# A minibinder for an Erysipelotrichaceae DUF4352 protein

The target was a DUF4352 domain-containing protein from Erysipelotrichaceae, and the sequence used may be just one domain of it. Its site combined several strands and their flanking loops, with aromatic side chains lying among charged ones.

Target sequence: MQLYETVNGEIKVRLLRDHQPNQAMLNEFQTAQFDCKMTKMELCGNRLHGYEVDEPACFLKVFLSLRNVTSDEIFIYKEDFQLSYDKKKFSFEAEDEFGVSGQFPNVIELDADETKEGCLVFLIPKGAAQILFTYHEYADEEDPGKTYRLRYVLK

Starting binder, 64 residues: RPAIEFEFPYDPAAGTLEPIDPALFEEHDVDLAELLAQARLRGRLSNLKGDDGNRIRLRAREID

Folding the sequences together gives this model.
């Protein structure tokens, strides 16, 4: 049984999760430099940290544990994580820092063997259910790079 | 695929996107309604945070 597959140079994780009171995260991926474990998703409604967006939208927190598996300091860029929902054509970046407790900064610094935990915040439509969470590892014109995907079902 | 940065004119006083010429997006096979929905949300949040910029930039990647 395969937990993931490669499609066009992308690694997909095929584990799906419904909402659960004891949501132990089994979805993870390993890049060349770090392990990423999605520990939970939390749907926060249309209000977060004093900001209220117009309906029909919700804030979604995606909680990650990031572990540097190299012997050097590394930098993980928040903009390389993206999220889409309900099979939309585009994925979108997480929101900039605005004071949410545990929100990752735009550049996440990890010393050798260090683990940091935190969250990313996304705006999604109210009622969105099928989440595709994506990390884009380095790419250039001669090396298209690698993409890592986790799927999660809200509700 | 590389990220594409879409730019939407925004009226910060009204808290709304300004009218969009769909031809500006014809080079991309896009669901313009999807992009506009996200741009509206990002513009509203930016406005609530006190930004008074007249452009909303939305960085997105196409999913295969």
């Amino acid at each position: 049984m395969q937990l993931y597959e490669t499609v066009n140079g992308e690694i997909k994780v095929r584990l799906l999760r419904d909402h659960q009171p004891n949501q132990a995260m089994l979805n993870e991926f390993q890049t060349a430099q770090f392990d990423c474990k999605m520990t939970k998703m939390e749907l926060c409604g249309n209000r977060l940290h004093g900001y209220e967006v117009d309906e029909p939208a919700c804030f979604l927190k995606v909680f990650l544990s990031l572990r540097n598996v190299t012997s050097d300091e590394i930098f993980i860029y928040k903009e390389d994580f993206q999220l889409s929902y309900d099979k939309k054509k585009f994925s979108f970046e997480a929101e900039d820092e605005f004071g949410v407790s545990g929100q990752f900064p735009n550049v996440i610094e990890l010393d050798a063997d260090e683990t940091k935990e935190g969250c990313l915040v996304f705006l999604i439509p109210k009622g969105a259910a099928q989440i595709l969470f994506t990390y884009h590892e380095y790419a250039d014109e001669e090396d298209p790079g690698k993409t890592y995907r986790l799927r999660y079902v809200l509700k | 695929r590389p990220a594409i940065e879409f730019e939407f004119p925004y009226d910060p006083a009204a808290g709304t996107l300004e009218p969009i010429d769909p031809a500006l997006f014809e080079e991309h096979d896009v669901d313009l309604a999807e992009l506009l929905a996200q741009a509206r949300l990002r513009g509203r949040l930016s406005n609530l945070k006190g930004d008074d910029g007249n452009r909303i930039r939305l960085r997105a990647r196409e999913i295969d």

The binder set its second helix across the target surface from Phe90 and Phe92 to Tyr51, and ran its third strand alongside target Ser91. Each step made substitutions in the best binder so far, which we will call the template. All structures and binding effects here were model predictions, and experiments might tell a different story.

## Along helix 2

We began with R44H and K49M. Binder Arg44 had formed a salt bridge with target Asp54, while Lys49 had rested on target Tyr51 and Phe98. In silico, the variant matched the template, which stayed in place. The histidine only grazed target Glu52 and the methionine found no steady partner, suggesting that the original contacts were dispensable.

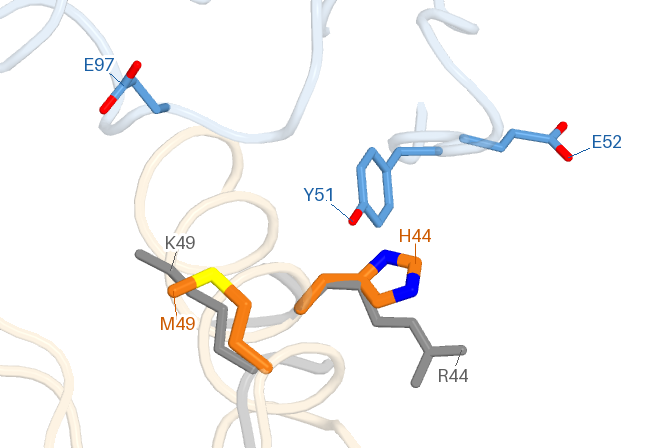
R44H and K49M near target Tyr51, Glu52 and Glu97, with the old binder overlaid on the new pose; old side chains are gray, new ones orange and target residues blue. In every panel, a dashed line is a polar contact in that particular model; the discussion ignores those that don't recur across predictions.

Step 2 combined Q38Y, R42V and E62I. Binder Gln38 had touched target Phe92 and hydrogen-bonded to Tyr85 and the Leu123 backbone. Arg42 and Glu62 had paired with target Glu95 and Lys89, respectively. Again the computed result was a draw, and the template was kept. The tyrosine lay against Gln38's three partners, perhaps offsetting the loss of both salt bridges.

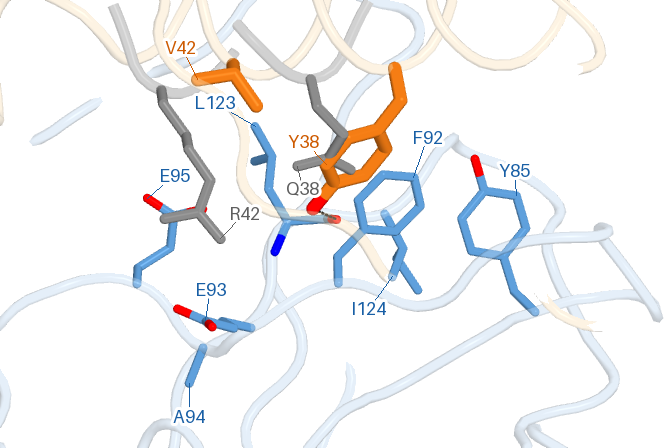
Q38Y and R42V beside target Tyr85, Phe92, Glu95 and Leu123.

## Around target Phe90 and Phe92

Next came F6M, L35W and R61E. Binder Phe6 had touched target Phe90, and Leu35 both Phe90 and Phe92. Arg61 had met target Gln82 and His136 while bonding to the Ser91 backbone. This variant underperformed badly in silico and was dropped. It had no reliable pose to inspect, though a glutamate near target Glu93 might have been repelled.

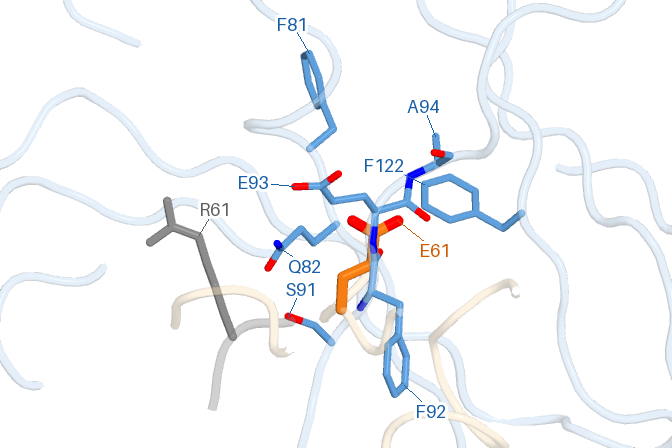
R61E, superimposed on the template's pose, near target Gln82, Ser91 and Glu93.

Step 4 paired L35F with Q38R, changing two binder residues that had shared target Phe92. The template outperformed it by a wide margin in silico. No dependable pose emerged. One possibility was that arginine brought a charge into largely hydrophobic surroundings, but the two substitutions could not be separated.

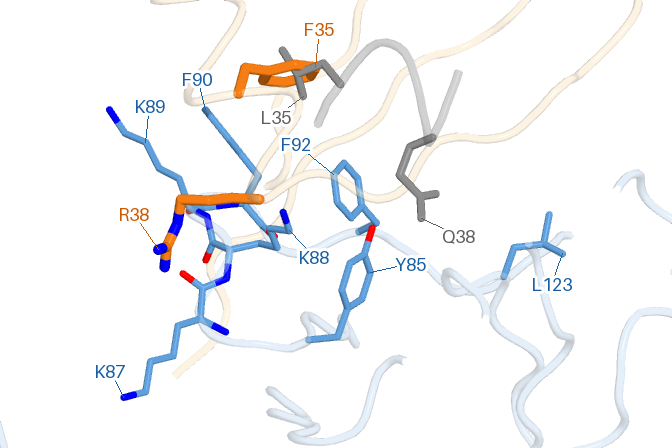
Q38R and L35F, placed on the template's pose, with target Tyr85, Phe90, Phe92 and Leu123.

With F6I and L58E, step 5 altered binder strand residues that had leaned on target Phe90 and Phe92, respectively. The design fell far short in silico and was set aside. Its placement was uncertain. A carboxylate would be a poor partner for a phenylalanine face, and either change might have disturbed the binder's own core.

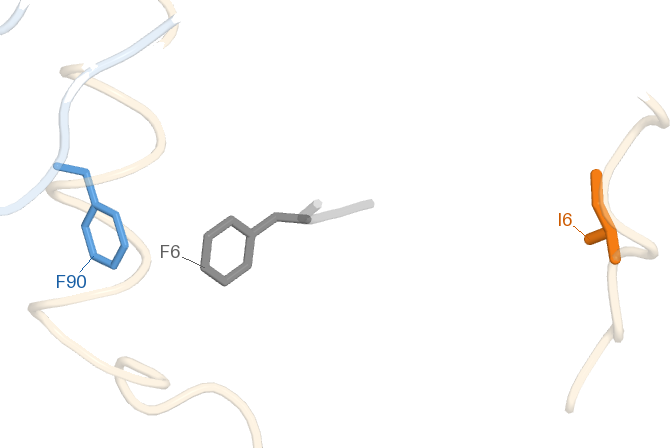
F6I beside target Phe90, overlaid on the template's pose.

Step 6 introduced I4M, Q38L and L58H. Binder Ile4 had no steady target contact, whereas Gln38 and Leu58 had both touched target Phe92. The outcome was severe underperformance in silico, leaving the template unchanged. The complex could not be modelled with confidence. Leucine could not supply Gln38's side-chain hydrogen bonds, and histidine made position 58 more polar, so either was a plausible cause.

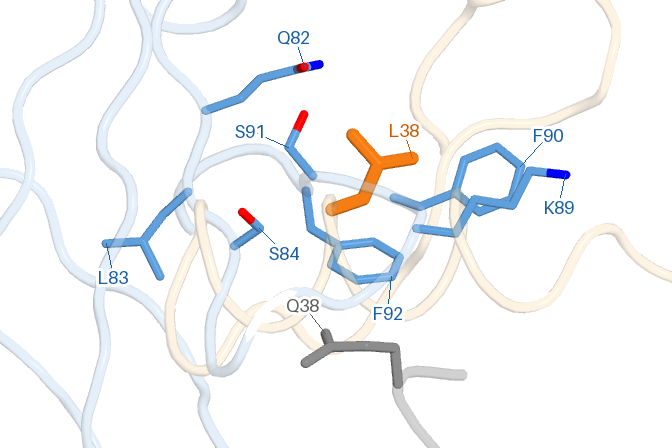
Q38L, set onto the template's pose, near target Ser84, Phe90 and Phe92.

In step 7, L35W and R44Y replaced the binder leucine on target Phe90 and Phe92 and the arginine paired with target Asp54. The variant ran level in silico and was not adopted. Tryptophan touched both rings, while tyrosine met target Val53 and bonded to the Glu52 backbone. Position 35 apparently had room for bulk, shifting suspicion for step 3 toward F6M or R61E.

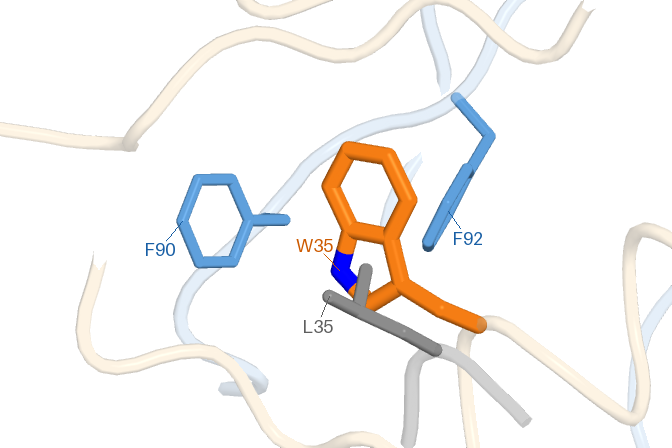
L35W against target Phe90 and Phe92.

Step 8 tried A33E and L35F. Binder Ala33 had no lasting target partner, and Leu35 had spanned the two target phenylalanines. This pair strongly outperformed the template in silico and became the new one. Binder Phe35 touched both rings, while Glu33 stayed clear of the target. Elsewhere, binder His28, Asp31 and Glu34 gained polar contacts with target Lys89, Lys88 and Tyr85, respectively, although Glu34 lost its bonds to the target backbone. Aromatic packing was a plausible reason, but Glu33 could have contributed. In hindsight, Q38R looked the likelier problem in step 4.

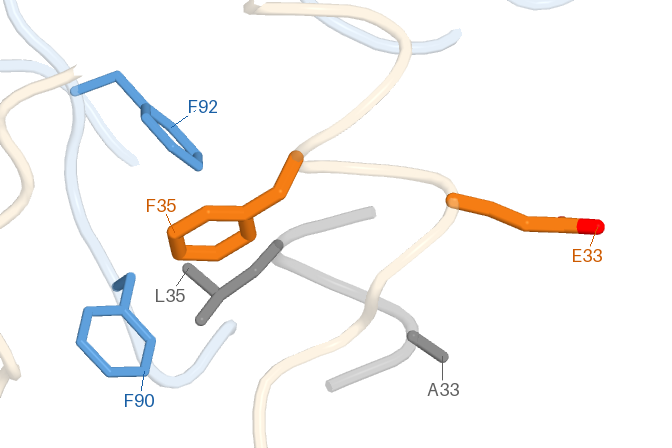
L35F and A33E, with target Phe90 and Phe92.

## Helix 2 and the strand edge

Step 9 brought L41F and I63D. Binder Leu41 now sat among target Val53, Phe59, Glu95 and Leu123. Ile63 had bonded to the target's Lys89 backbone and touched Phe90, Ser91 and Leu132. In silico the variant underperformed heavily, and it was discarded. Without a trustworthy pose, both crowding at 41 and an unwelcome charge at 63 remained possible explanations.

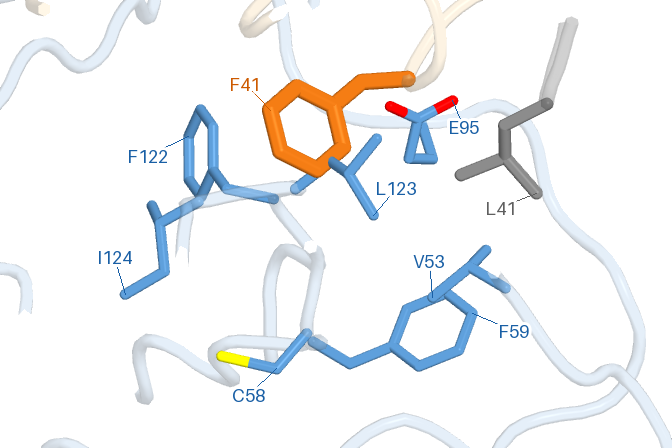
L41F, overlaid on the template's pose, among target Val53, Phe59, Glu95 and Leu123.

F35V then changed only the binder residue bridging target Phe90 and Phe92. It lagged far behind the template in silico and went no further. Valine touched Phe90 alone, and the three polar contacts gained in step 8 vanished. Leucine, tryptophan and phenylalanine had all reached Phe92, so valine was probably too short, and perhaps less comfortable in a helix.

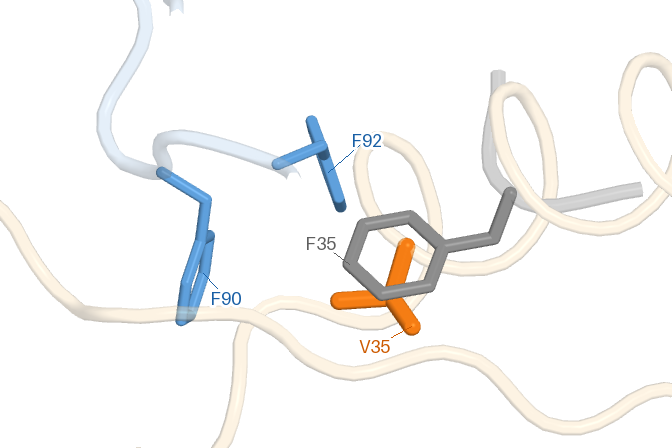
F35V beside target Phe90 and Phe92.

Step 11 made the single substitution L41I, at the binder leucine nestled against target Val53, Phe59 and Leu123. The variant underperformed sharply in silico and was rejected. No convincing pose was found. Since the two residues are isomers, shape was the likely issue: isoleucine branches closer to the backbone.

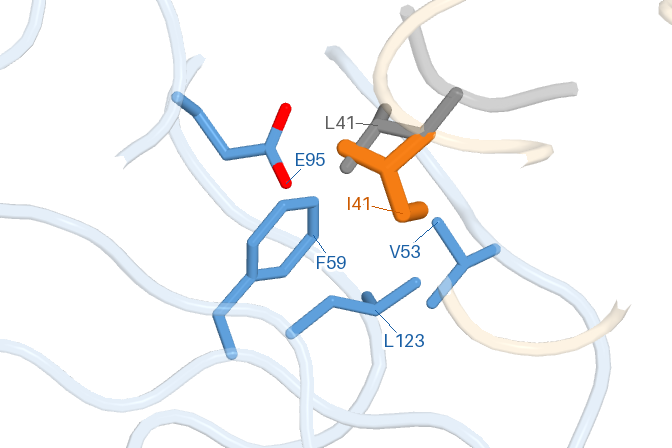
L41I, superimposed on the template's pose, near target Val53, Phe59 and Leu123.

V30Y, E34D and L41N followed together. Binder Val30 had touched target Phe90, Glu34 had met target Tyr85 and Phe92, and Leu41 had occupied the hollow just described. The template outperformed this trio in silico and was retained. Tyrosine kept the Phe90 contact, and aspartate traded a hydrogen bond with Tyr85 for a salt bridge with target Lys88. Asparagine touched target Val53 and bonded to the Asp54 backbone but missed Phe59 and Leu123, which may explain the decline.

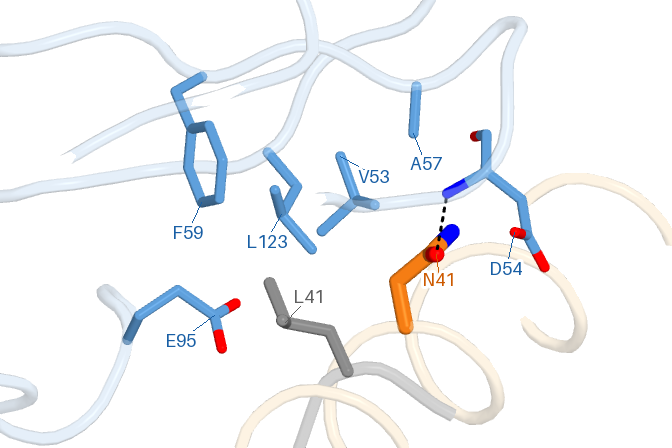
L41N with target Val53, Asp54, Phe59 and Leu123.

Step 13 tested E34F alone, replacing the binder glutamate that had hydrogen-bonded to target Tyr85. The variant outperformed the template in silico and took its place. The new ring settled against target Ala57, Tyr85, Leu123, Ile124 and Pro125. Covering this largely nonpolar patch apparently outweighed the lost hydrogen bond, even though binder Phe35 also slipped off target Phe90.

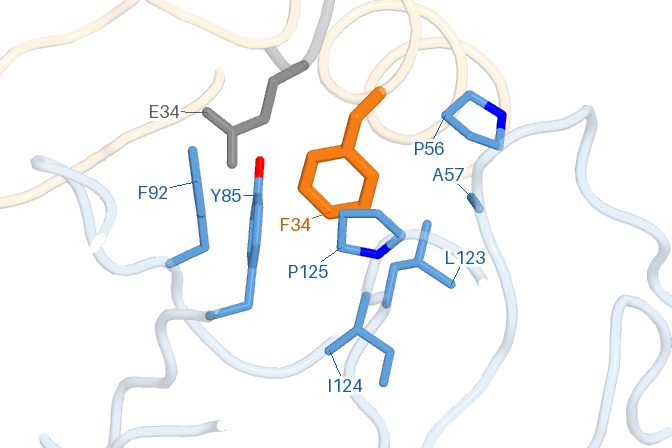
E34F among target Ala57, Tyr85, Leu123, Ile124 and Pro125.

Step 14 combined G53A, R61Y and I63V. Binder Gly53 had no steady target contact. Arg61 had touched target Gln82 and His136, Ile63 had reached target Leu132, and both had made backbone bonds with the target. Outperforming the template in silico, this design was carried forward with all three substitutions. The backbone bonds survived. Tyrosine met Gln82 and hydrogen-bonded to target Glu93, valine gave up Leu132, and alanine stayed off the target. The tyrosine's new bond may have helped, but no variant isolated it.

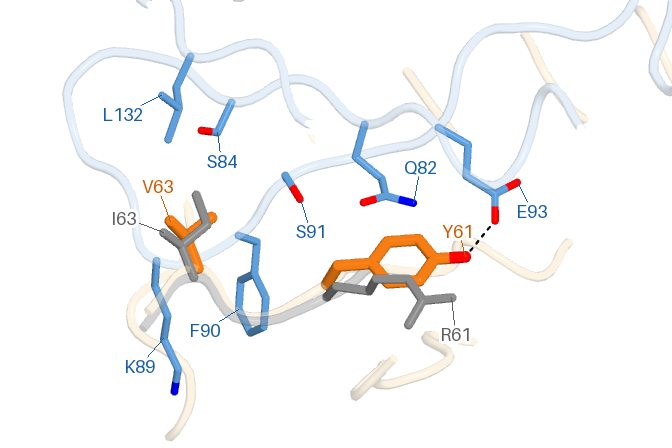
I63V and R61Y alongside target Gln82, Lys89, Ser91 and Glu93.

## Helix 1 and the rim

Of the binder residues changed by A3V, H28L and D51E, only His28 had touched the target, at Phe90. Step 15 underperformed in silico and was not kept. None of the replacements held a steady target contact, so losing the histidine's packing was one possible cause.

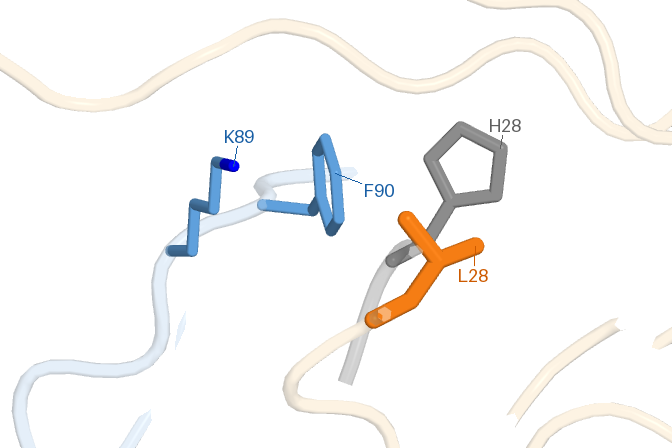
H28L near target Lys89 and Phe90.

Step 16 joined F25R to H28L, again replacing the histidine on target Phe90, along with a binder phenylalanine that had no regular target partner. The template came out ahead in silico and remained. Leucine only brushed Phe90, arginine found no partner, and binder Ile4 and Val30 lost their contacts with that ring. Either substitution might have loosened this corner of the binder.

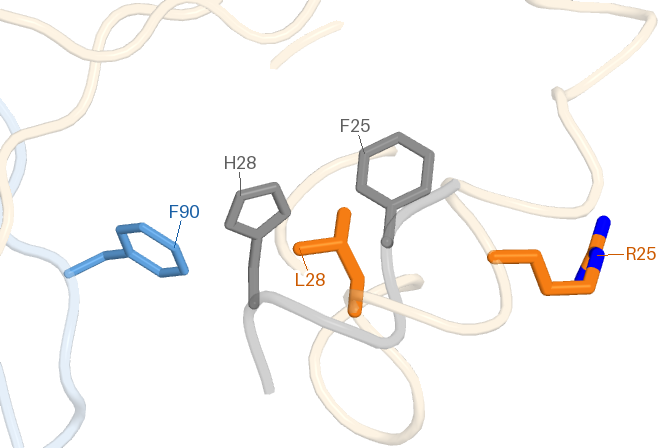
H28L and F25R with target Phe90, the old binder overlaid on the new pose.

In step 17, E27A and S46L accompanied H28L. Unlike His28, binder Glu27 and Ser46 had made no steady target contact. This combination underperformed in silico too, and was abandoned. Leu28 skimmed target Lys89 and Phe90, the other replacements stayed clear, and binder Arg42 lost its bonds to target Glu93 and Glu95. H28L was the common thread in these declines, though it had not been tested alone.

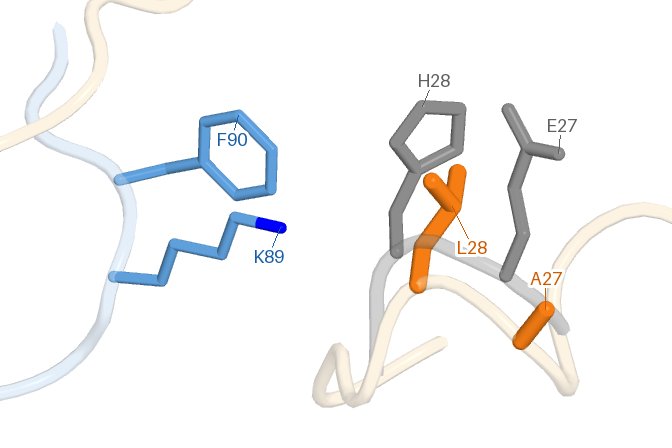
H28L and E27A, with target Lys89 and Phe90.

Step 18 enlarged two binder residues through D31W and A37H. Asp31 had grazed target Tyr85, and Ala37 had rested against target Asp54. The variant underperformed by a large margin in silico, so the template stood. Its pose was unreliable, but histidine may have crowded the target loop, or tryptophan may have disrupted the start of helix 2.

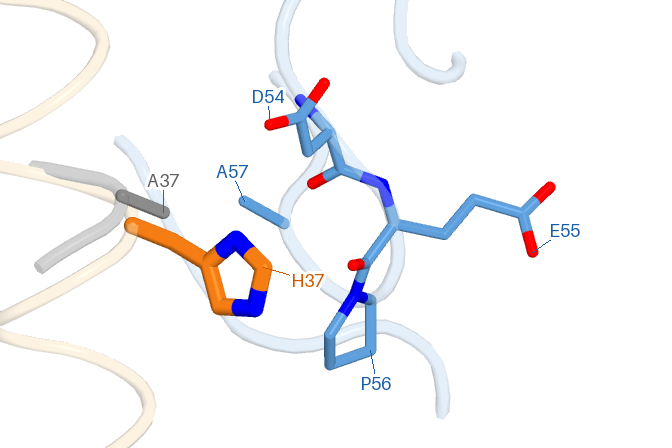
A37H, placed on the template's pose, beside target Asp54, Glu55, Pro56 and Ala57.

Step 19 isolated E27A, at a binder glutamate with no steady target partner. It performed on a par with the template in silico and was not adopted. Alanine likewise made no lasting contact, which pointed to H28L or S46L as the source of the decline in step 17.

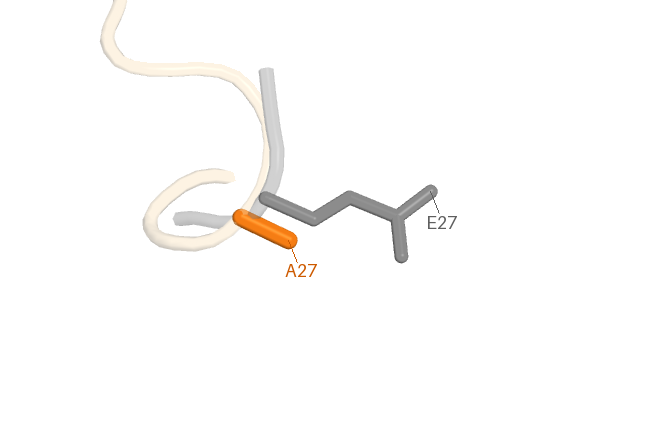
E27A, with no target residue close enough to be drawn.

## The interface as a whole

The best design came from step 14 and carried A33E, E34F, L35F, G53A, R61Y and I63V. It far outperformed the starting binder in silico, with a confidently predicted interface.

Final sequence: RPAIEFEFPYDPAAGTLEPIDPALFEEHDVDLEFFLAQARLRGRLSNLKGDDANRIRLRAYEVD

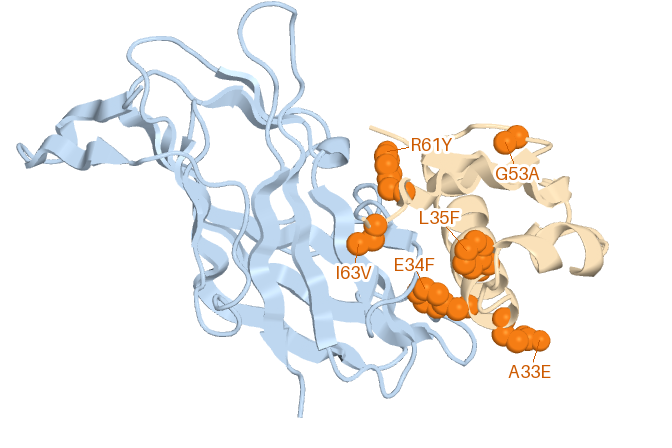
The final complex, with the target pale blue, the binder pale orange and side chains that differ from the start as orange spheres.

The predictions favored a hydrophobic face on helix 2. Binder position 34 preferred phenylalanine, covering the target patch around Tyr85, Leu123 and Pro125. Position 35 needed enough reach for target Phe92, with phenylalanine in the best design. Position 41 favored leucine, fitted against target Val53, Phe59 and Leu123.

Alongside that helix, the favored design paired the backbones of binder Tyr61 and Val63 with target Ser91 and Lys89. On less direct evidence, the predictions also supported keeping binder His28 against target Phe90, a small residue at 37, glutamine or tyrosine at 38, and leucine at 58.

The clearest things to avoid were valine at binder position 35 and isoleucine at 41. Variants adding a charge at 38, 58 or 63, or an acid at 61, also fared poorly, though always in company with other substitutions. Several peripheral salt bridges could be exchanged at little predicted cost, suggesting that this target cared more about closely fitted nonpolar side chains than about charge pairs at the rim.